# Nanobody design against a bacterial AbiEii/AbiGii toxin family nucleotidyl transferase

Target sequence: MQEEVLAAFFRRERRFFVTGGAALAGFHLHHRRTADLDLFTTSADLDHADEALRAVAQELGGTIENKETAPTFRRRLVKRGKDRVMVDLVVDHTFQVDPEKQVFGDIRVDPPEEILANKLCALLSRSEIRDLVDVFALERAGYSVEDALPRAKRKDGAVTPGSLAWILSEIEIGDDASVPGDIPVPELRAFLQDLISRLGRLAYPTRSDDA

Starting nanobody (VHH) sequence: QVQLQESGGGLVQPGGSLRLSCAASGFTFSNSAMYWVRQAPEKGLEWVSTISNEEGITYYKDSVKGRFTVSRDNAKNTLYLQMNSLKPEDAAQYYCAKEGPYFKGSAEDLPGGNYRGQGTQVTVSS

Structure prediction before any mutation:
Amino acid sequence: MQEEVLAAFFRRERRFFVTGGAALAGFHLHHRRTADLDLFTTSADLDHADEALRAVAQELGGTIENKETAPTFRRRLVKRGKDRVMVDLVVDHTFQVDPEKQVFGDIRVDPPEEILANKLCALLSRSEIRDLVDVFALERAGYSVEDALPRAKRKDGAVTPGSLAWILSEIEIGDDASVPGDIPVPELRAFLQDLISRLGRLAYPTRSDDA
Amino acid sequence: QVQLQESGGGLVQPGGSLRLSCAASGFTFSNSAMYWVRQAPEKGLEWVSTISNEEGITYYKDSVKGRFTVSRDNAKNTLYLQMNSLKPEDAAQYYCAKEGPYFKGSAEDLPGGNYRGQGTQVTVSS
Repeated sequence: MQEEVLAAFFRRERRFFVTGGAALAGFHLHHRRTADLDLFTTSADLDHADEALRAVAQELGGTIENKETAPTFRRRLVKRGKDRVMVDLVVDHTFQVDPEKQVFGDIRVDPPEEILANKLCALLSRSEIRDLVDVFALERAGYSVEDALPRAKRKDGAVTPGSLAWILSEIEIGDDASVPGDIPVPELRAFLQDLISRLGRLAYPTRSDDA
Repeated sequence: QVQLQESGGGLVQPGGSLRLSCAASGFTFSNSAMYWVRQAPEKGLEWVSTISNEEGITYYKDSVKGRFTVSRDNAKNTLYLQMNSLKPEDAAQYYCAKEGPYFKGSAEDLPGGNYRGQGTQVTVSS
């Protein structure tokens, strides 16, 4: 049902794009599951998109329930029988390094490079294991954290190698942690320590051991 | 480091007014949208108001619209919340918060502690 909702939505509303974990899981990496759609826009309001989503629910023979309504955020549950899709409509106030998005059919999707930059910013602002998992998956797919740092800084000036190394050092991954995407806990811990080390070297370069 | 320091809270009677301030440092204030969020006892964080970066576009939770006014002074790196016609339901710890990517402005998806101050208490007593 997610694909049907997306296709119908983008026939009606072109100023949005899929981003975050939904974009990585559904379009780029397929590294984990998500039931939610995150639809972002740089537009100032959400009214046309909200009406479009209502029309989508009717087209699919389903119903729509309003979970939250705010000027820059709308959460809607689209239901058809047993099928459910949670859809977030969000105004994105942040700078877009790549304002032209990738297109899959009519569906606009944030490129992996923009998502990686966003995830680095999110690690600083909220420090969630899910964001670390997405960064790990992006690196395994060939996208460089080091290359993303200048992009992340353009989106949020608080992002530096030093600030990221510091906040990552505060993340604790317990033996019983629930880690999305079937990554073994020891492997994610090793990645975290490696990332902290790499960022630390960028923040405090030394000549003797790094030369 | 992002640093946010709220002030201006206090005790006020219903119908009264307070002006909150938030001093910001550790980032380019003028390039960031800023938020006011609040937390009443035994409740989660609740979004109150947003002001965009340099354009100054403002957004309000419906229950405060017309009573609260968010503003910013980019030269002083300071965010303000003018609260008029205060009600008992407005009593809460008030935080200013800095935006980041994937911040949704929802009641459930608010910035983590690194992007919030320690807050200032607003008490409305009959």

All structures and binding outcomes here are predictions drawn from modelled interfaces, not measurements. Residues are numbered sequentially along each chain, not by an antibody scheme.

The starting binder met the target mainly through CDR3. Its Pro101 and Tyr102 sat against a patch including target Thr19, Phe40, Asn118 and Cys121, while its Lys98 and Lys104 paired with target aspartates. Binder Trp47 and Tyr59 lay on the target loop at Pro71, and all three CDRs reached target His93.

## 1. Y115E

Binder Tyr115, in CDR3, rested against target Leu124, Ser125 and Asp156 and hydrogen-bonded to the aspartate. The glutamate variant was predicted to bind far worse than the parent sequence, the best design so far. It could not be placed reliably on the target, but a negative charge beside target Asp156 may have been repulsive.

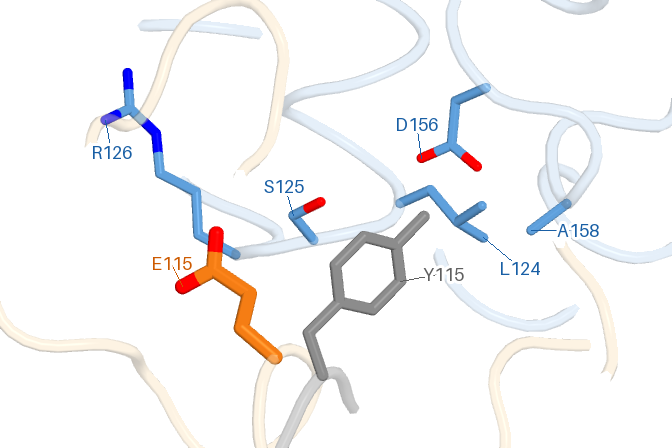
Y115E near target Leu124, Ser125 and Asp156, with the old side chain gray, the new one orange and target residues blue. Each close-up shows one of several predicted models, with close polar atoms joined by dashes; the text follows the consensus of the predictions, so the two can differ.

## 2. T50P

Binder Thr50, in CDR2, only grazed target His93. The predicted effect of proline was strongly negative, and no dependable binding geometry emerged. Proline lacks a backbone NH and may have distorted the strand leading into CDR2.

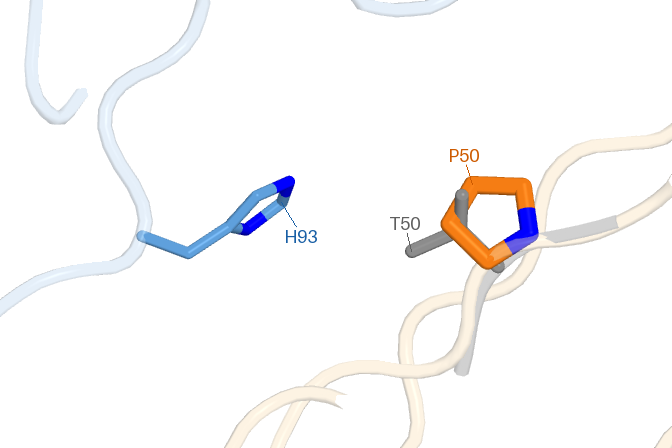
T50P laid onto the parent's pose, beside target His93.

## 3. N114A

In the binder's CDR3, Asn114 hydrogen-bonded to the backbone of target Leu124. With alanine, predicted binding was worse. Ala114 hardly reached Leu124, and binder Lys104 lost its contact with target Phe40. A methyl group cannot replace the amide's hydrogen bond, which may account for the drop.

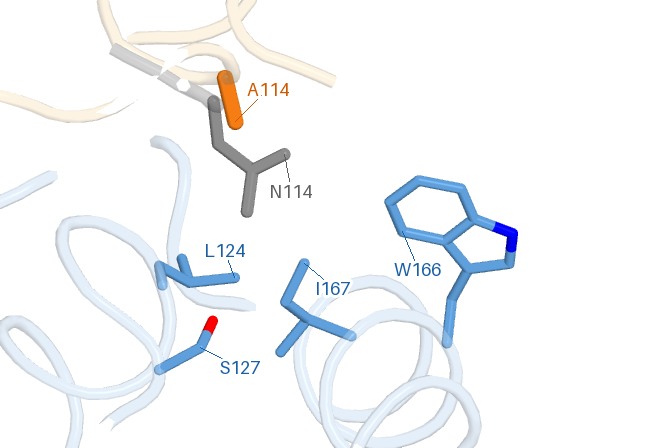
N114A with target Leu124, Ser127, Trp166 and Ile167.

## 4. E108D

Binder Glu108, in CDR3, formed a salt bridge with target Arg75. Shortening it to aspartate left predicted binding about the same, and the parent sequence stayed. The salt bridge survived, suggesting that either acid could reach. Binder Lys104 again left target Phe40, here at no evident cost.

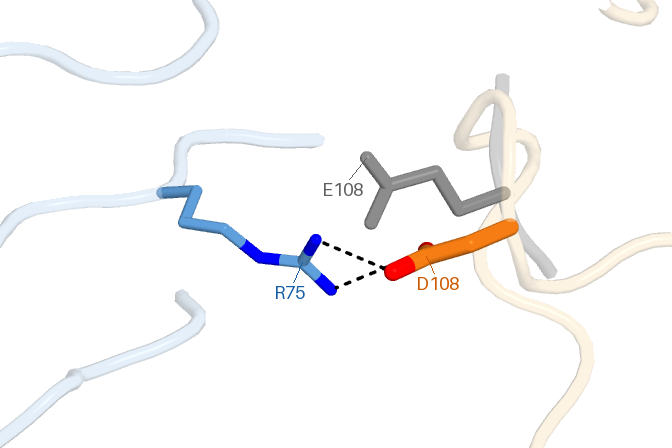
E108D beside target Arg75.

## 5. E99M

Near the start of CDR3, binder Glu99 lay against target His93. The predicted effect of methionine was positive, and E99M entered the parent sequence.

Met99 touched the same histidine, while binder Gln1 lost contact with target Trp166, so the contacts alone did not explain the gain. A flexible, nonpolar side chain may suit this spot better than a carboxylate, which is costly to remove from water.

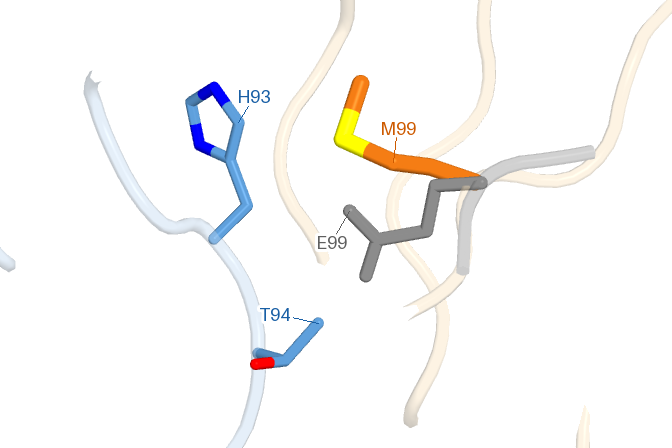
E99M with target His93 and Thr94.

## 6. Y59F

In the new parent, CDR2 residue Tyr59 contacted target Pro71, Thr72 and His93 and hydrogen-bonded to the backbone of target Ala44. The phenylalanine variant was predicted to bind worse.

Its ring touched Ala44, Thr72 and His93 but had no hydroxyl for the hydrogen bond. Binder Ala33 and Lys104 also lost contact with target His93 and Phe40, respectively. The hydroxyl probably helped to position the ring.

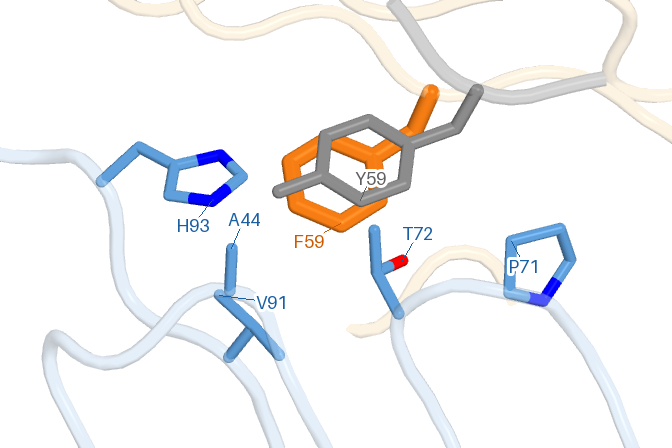
Y59F among target Ala44, Pro71, Thr72 and His93.

## 7. G112S

The backbone of binder Gly112, in CDR3, hydrogen-bonded to that of target Ser125. The predicted effect of serine was roughly neutral, and the mutation was not kept. Ser112 also bonded to the Ser125 backbone, apparently exchanging one polar contact for a comparable one.

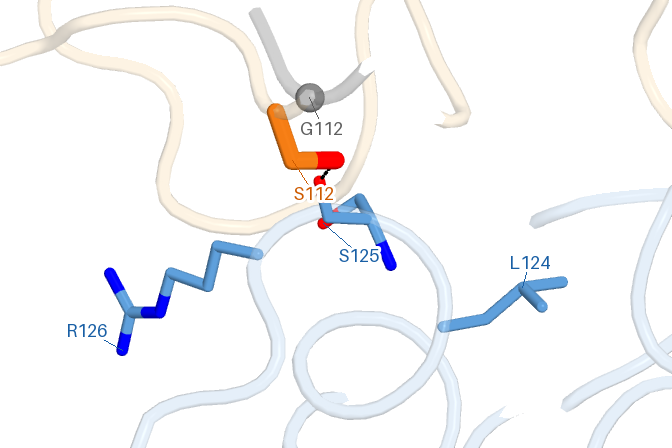
G112S beside target Leu124, Ser125 and Arg126.

## 8. G105Y

Binder Gly105, in CDR3, made only marginal contact with target Glu68. Tyrosine made predicted binding far worse.

The ring met target Ala70 and Pro71, and the binder shifted. Its Leu45, Trp47 and Thr50 gained contacts, but its Tyr59 left target Pro71 and Thr72, and its Met99 left target His93. The loop may need glycine's small size or flexibility to keep its original seat.

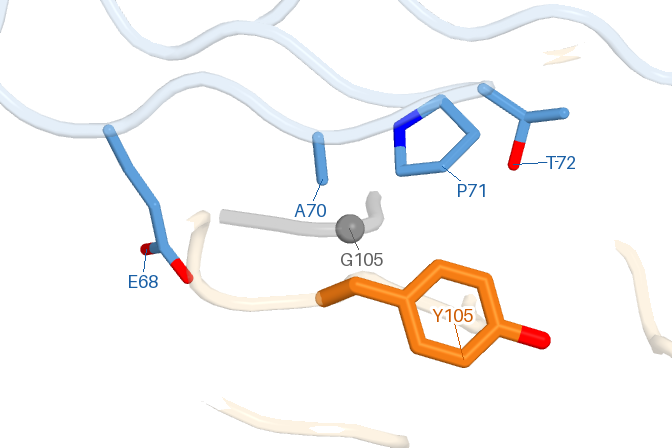
G105Y with target Glu68, Ala70, Pro71 and Thr72.

## 9. P101A

Binder Pro101, in CDR3, nestled among target Thr94, Asn118, Cys121 and Lys155. Alanine had a large negative predicted effect.

Ala101 retained only Cys121. Neighbouring binder Tyr102 lost its hydrogen bonds to target Thr19 and Asn118, and binder Ala33 left target His93. Proline's rigid ring probably both filled the site and held the tyrosine in place.

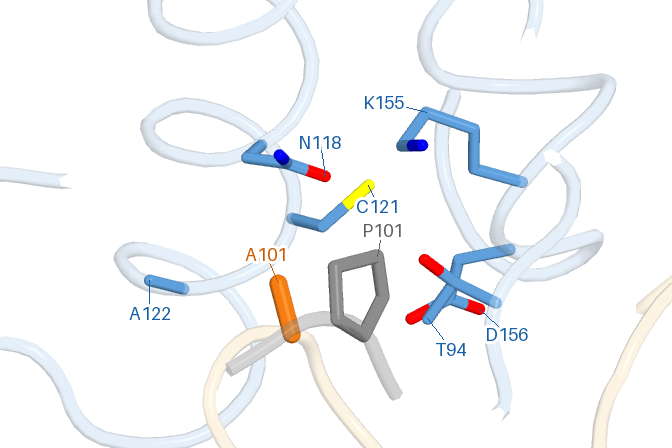
P101A among target Thr94, Asn118, Cys121 and Lys155.

## 10. Y115T

Binder Tyr115 still lay against target Leu124 and Ser125 and hydrogen-bonded to target Asp156. The threonine variant was predicted to bind better, so Y115T joined E99M in the parent sequence.

Thr115 had no persistent target contact. Instead, Thr28 in the binder's CDR1 gained a hydrogen bond to target Lys153, along with packing and a backbone hydrogen bond to target Gly157. Binder Ala33, Tyr59 and Glu108 gave up contacts with target His93, Pro71 and Arg75, respectively. Removing the bulky ring may have let CDR1 settle closer, without the charge that glutamate had brought near Asp156.

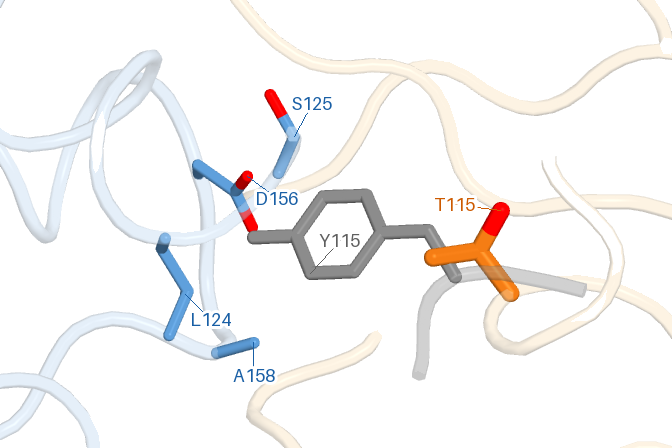
Y115T with target Leu124, Ser125, Asp156 and Ala158.

## 11. S32Q

Binder Ser32, in CDR1, hydrogen-bonded to the backbone of target Gly157. For glutamine, the predicted effect was negative.

Gln32 kept that bond and touched target Asp156, but binder Asn53 lost its bond to the backbone of target Phe95, and binder Lys98 left target Ala158. The longer side chain may have crowded its neighbours.

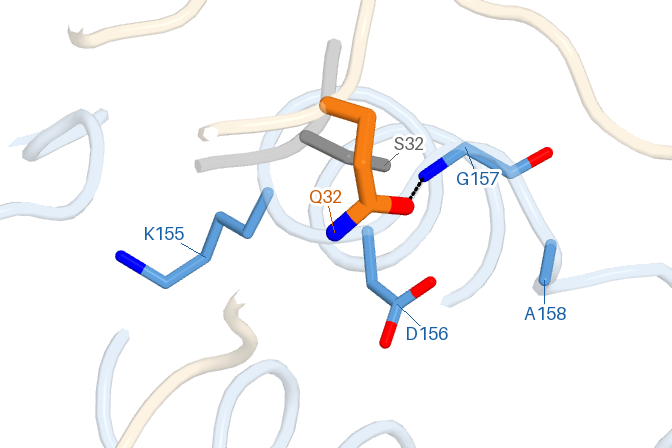
S32Q beside target Lys155, Asp156, Gly157 and Ala158.

## 12. N31R

Also in CDR1, binder Asn31 hydrogen-bonded to the backbone of target Lys153 and leaned on target Arg154. The arginine variant was predicted to bind much worse. Arg31 still touched Arg154, but the hydrogen bond was gone and two positive charges now sat close together. Both changes probably contributed.

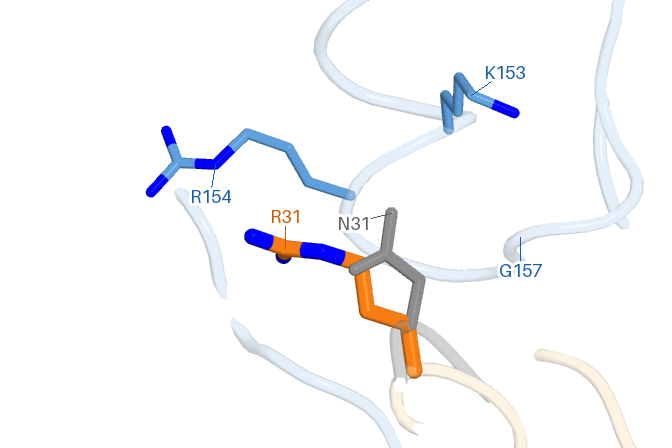
N31R with target Lys153, Arg154 and Gly157.

## 13. G100L

Binder Gly100, in CDR3, lightly brushed target Thr94 and Asp156. Predicted binding was worse with leucine.

Leu100 reached target Ser125, and binder Tyr59 and Glu108 regained target Pro71 and Arg75, respectively. However, binder Thr28 lost its hold on target Lys153 and Gly157. The added bulk seems to have undone much of the rearrangement that accompanied Y115T.

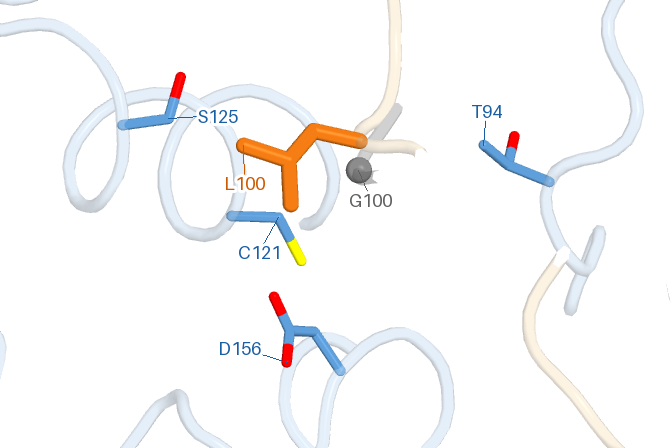
G100L among target Thr94, Cys121, Ser125 and Asp156.

## 14. K104F

Binder Lys104, in CDR3, formed salt bridges with target Asp38 and Asp88 and lay along target Phe73 and Val90, close to the like charge of target Arg75. The predicted effect of phenylalanine was strongly negative.

The binder moved, and Phe104 met target Arg126 instead. Binder Tyr59, Ser106 and Ala107 lost contacts with target Val91, Phe73 and Glu68, respectively. Pairing with the aspartates probably anchored the loop, a role that an uncharged ring could not fill.

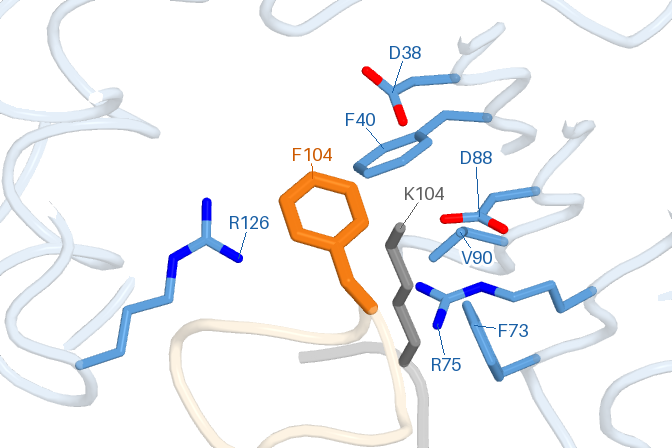
K104F with target Asp38, Phe73, Arg75, Asp88, Val90 and Arg126.

## 15. M99E

Binder Met99 rested on target His93, and this mutation restored the original CDR3 glutamate while keeping Thr115. The variant was predicted to bind far worse.

It adopted a different pose, with Glu99 only skimming target Val91 and Thr94. As in variant 5, the comparison suggested that this spot suits a nonpolar side chain better than an acid.

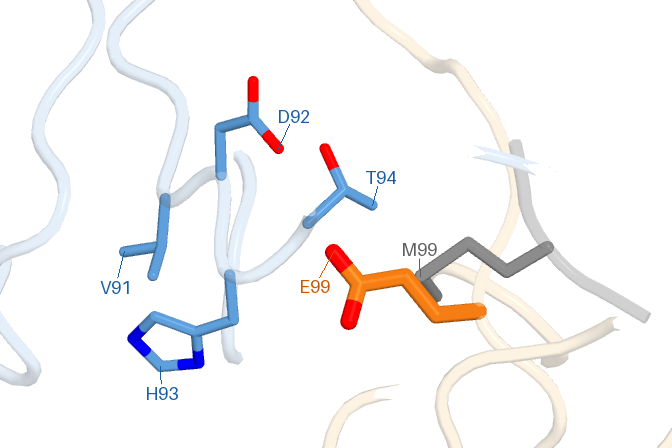
M99E near target Val91, Asp92, His93 and Thr94.

## 16. N53L

Binder Asn53, in CDR2, hydrogen-bonded to the backbones of target Phe95 and Arg154. Leucine had a negative predicted effect.

Leu53 made only glancing contact with target His93 and Phe95. Binder Asn31, Glu54 and Tyr59 lost packing against target Arg154, Phe95 and Val91, respectively, although binder Glu108 regained its salt bridge. Leucine is similar in size to asparagine, so the missing amide was the likely cause.

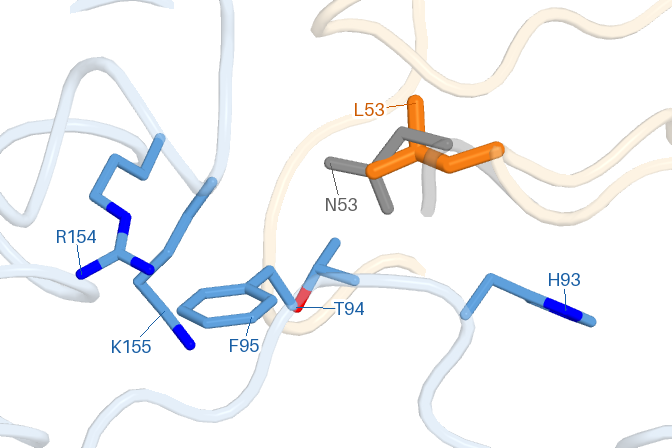
N53L with target His93, Phe95 and Arg154.

## The final design

The best design was variant 10, carrying E99M and Y115T. It was predicted to bind far better than the starting nanobody, with moderate confidence in its modelled interface.

Final sequence: QVQLQESGGGLVQPGGSLRLSCAASGFTFSNSAMYWVRQAPEKGLEWVSTISNEEGITYYKDSVKGRFTVSRDNAKNTLYLQMNSLKPEDAAQYYCAKMGPYFKGSAEDLPGGNTRGQGTQVTVSS

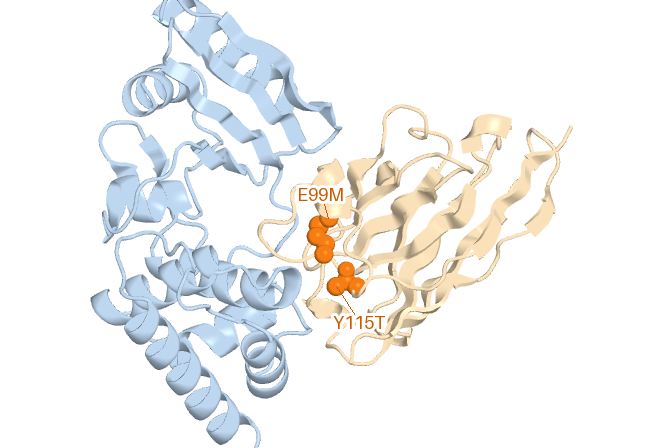
The whole final complex, with the target pale blue, the binder pale orange and the side chains that differ from the start as orange spheres.

## What this target wants from a binder

In the binder's CDR3, the predictions favored proline at 101, lysine at 104 facing target Asp38 and Asp88, and nonpolar methionine at 99 against target His93. Binder Tyr102 and Lys98 kept their hydrogen bonds and salt bridge, respectively, in the final model, although neither was tested by mutation.

In CDR1 and CDR2, they favored compact polar side chains that bond to the target's backbone, namely Asn31, Ser32 and Asn53, and tyrosine over phenylalanine at 59. A small, neutral threonine was preferred at binder position 115, possibly because it let Thr28 reach target Lys153 and Gly157.

The predictions disfavored acids at binder positions 99 and 115, arginine at 31, proline at 50, and bulky replacements for Gly100 and Gly105. New contacts made by a larger side chain did not pay when established ones were lost elsewhere.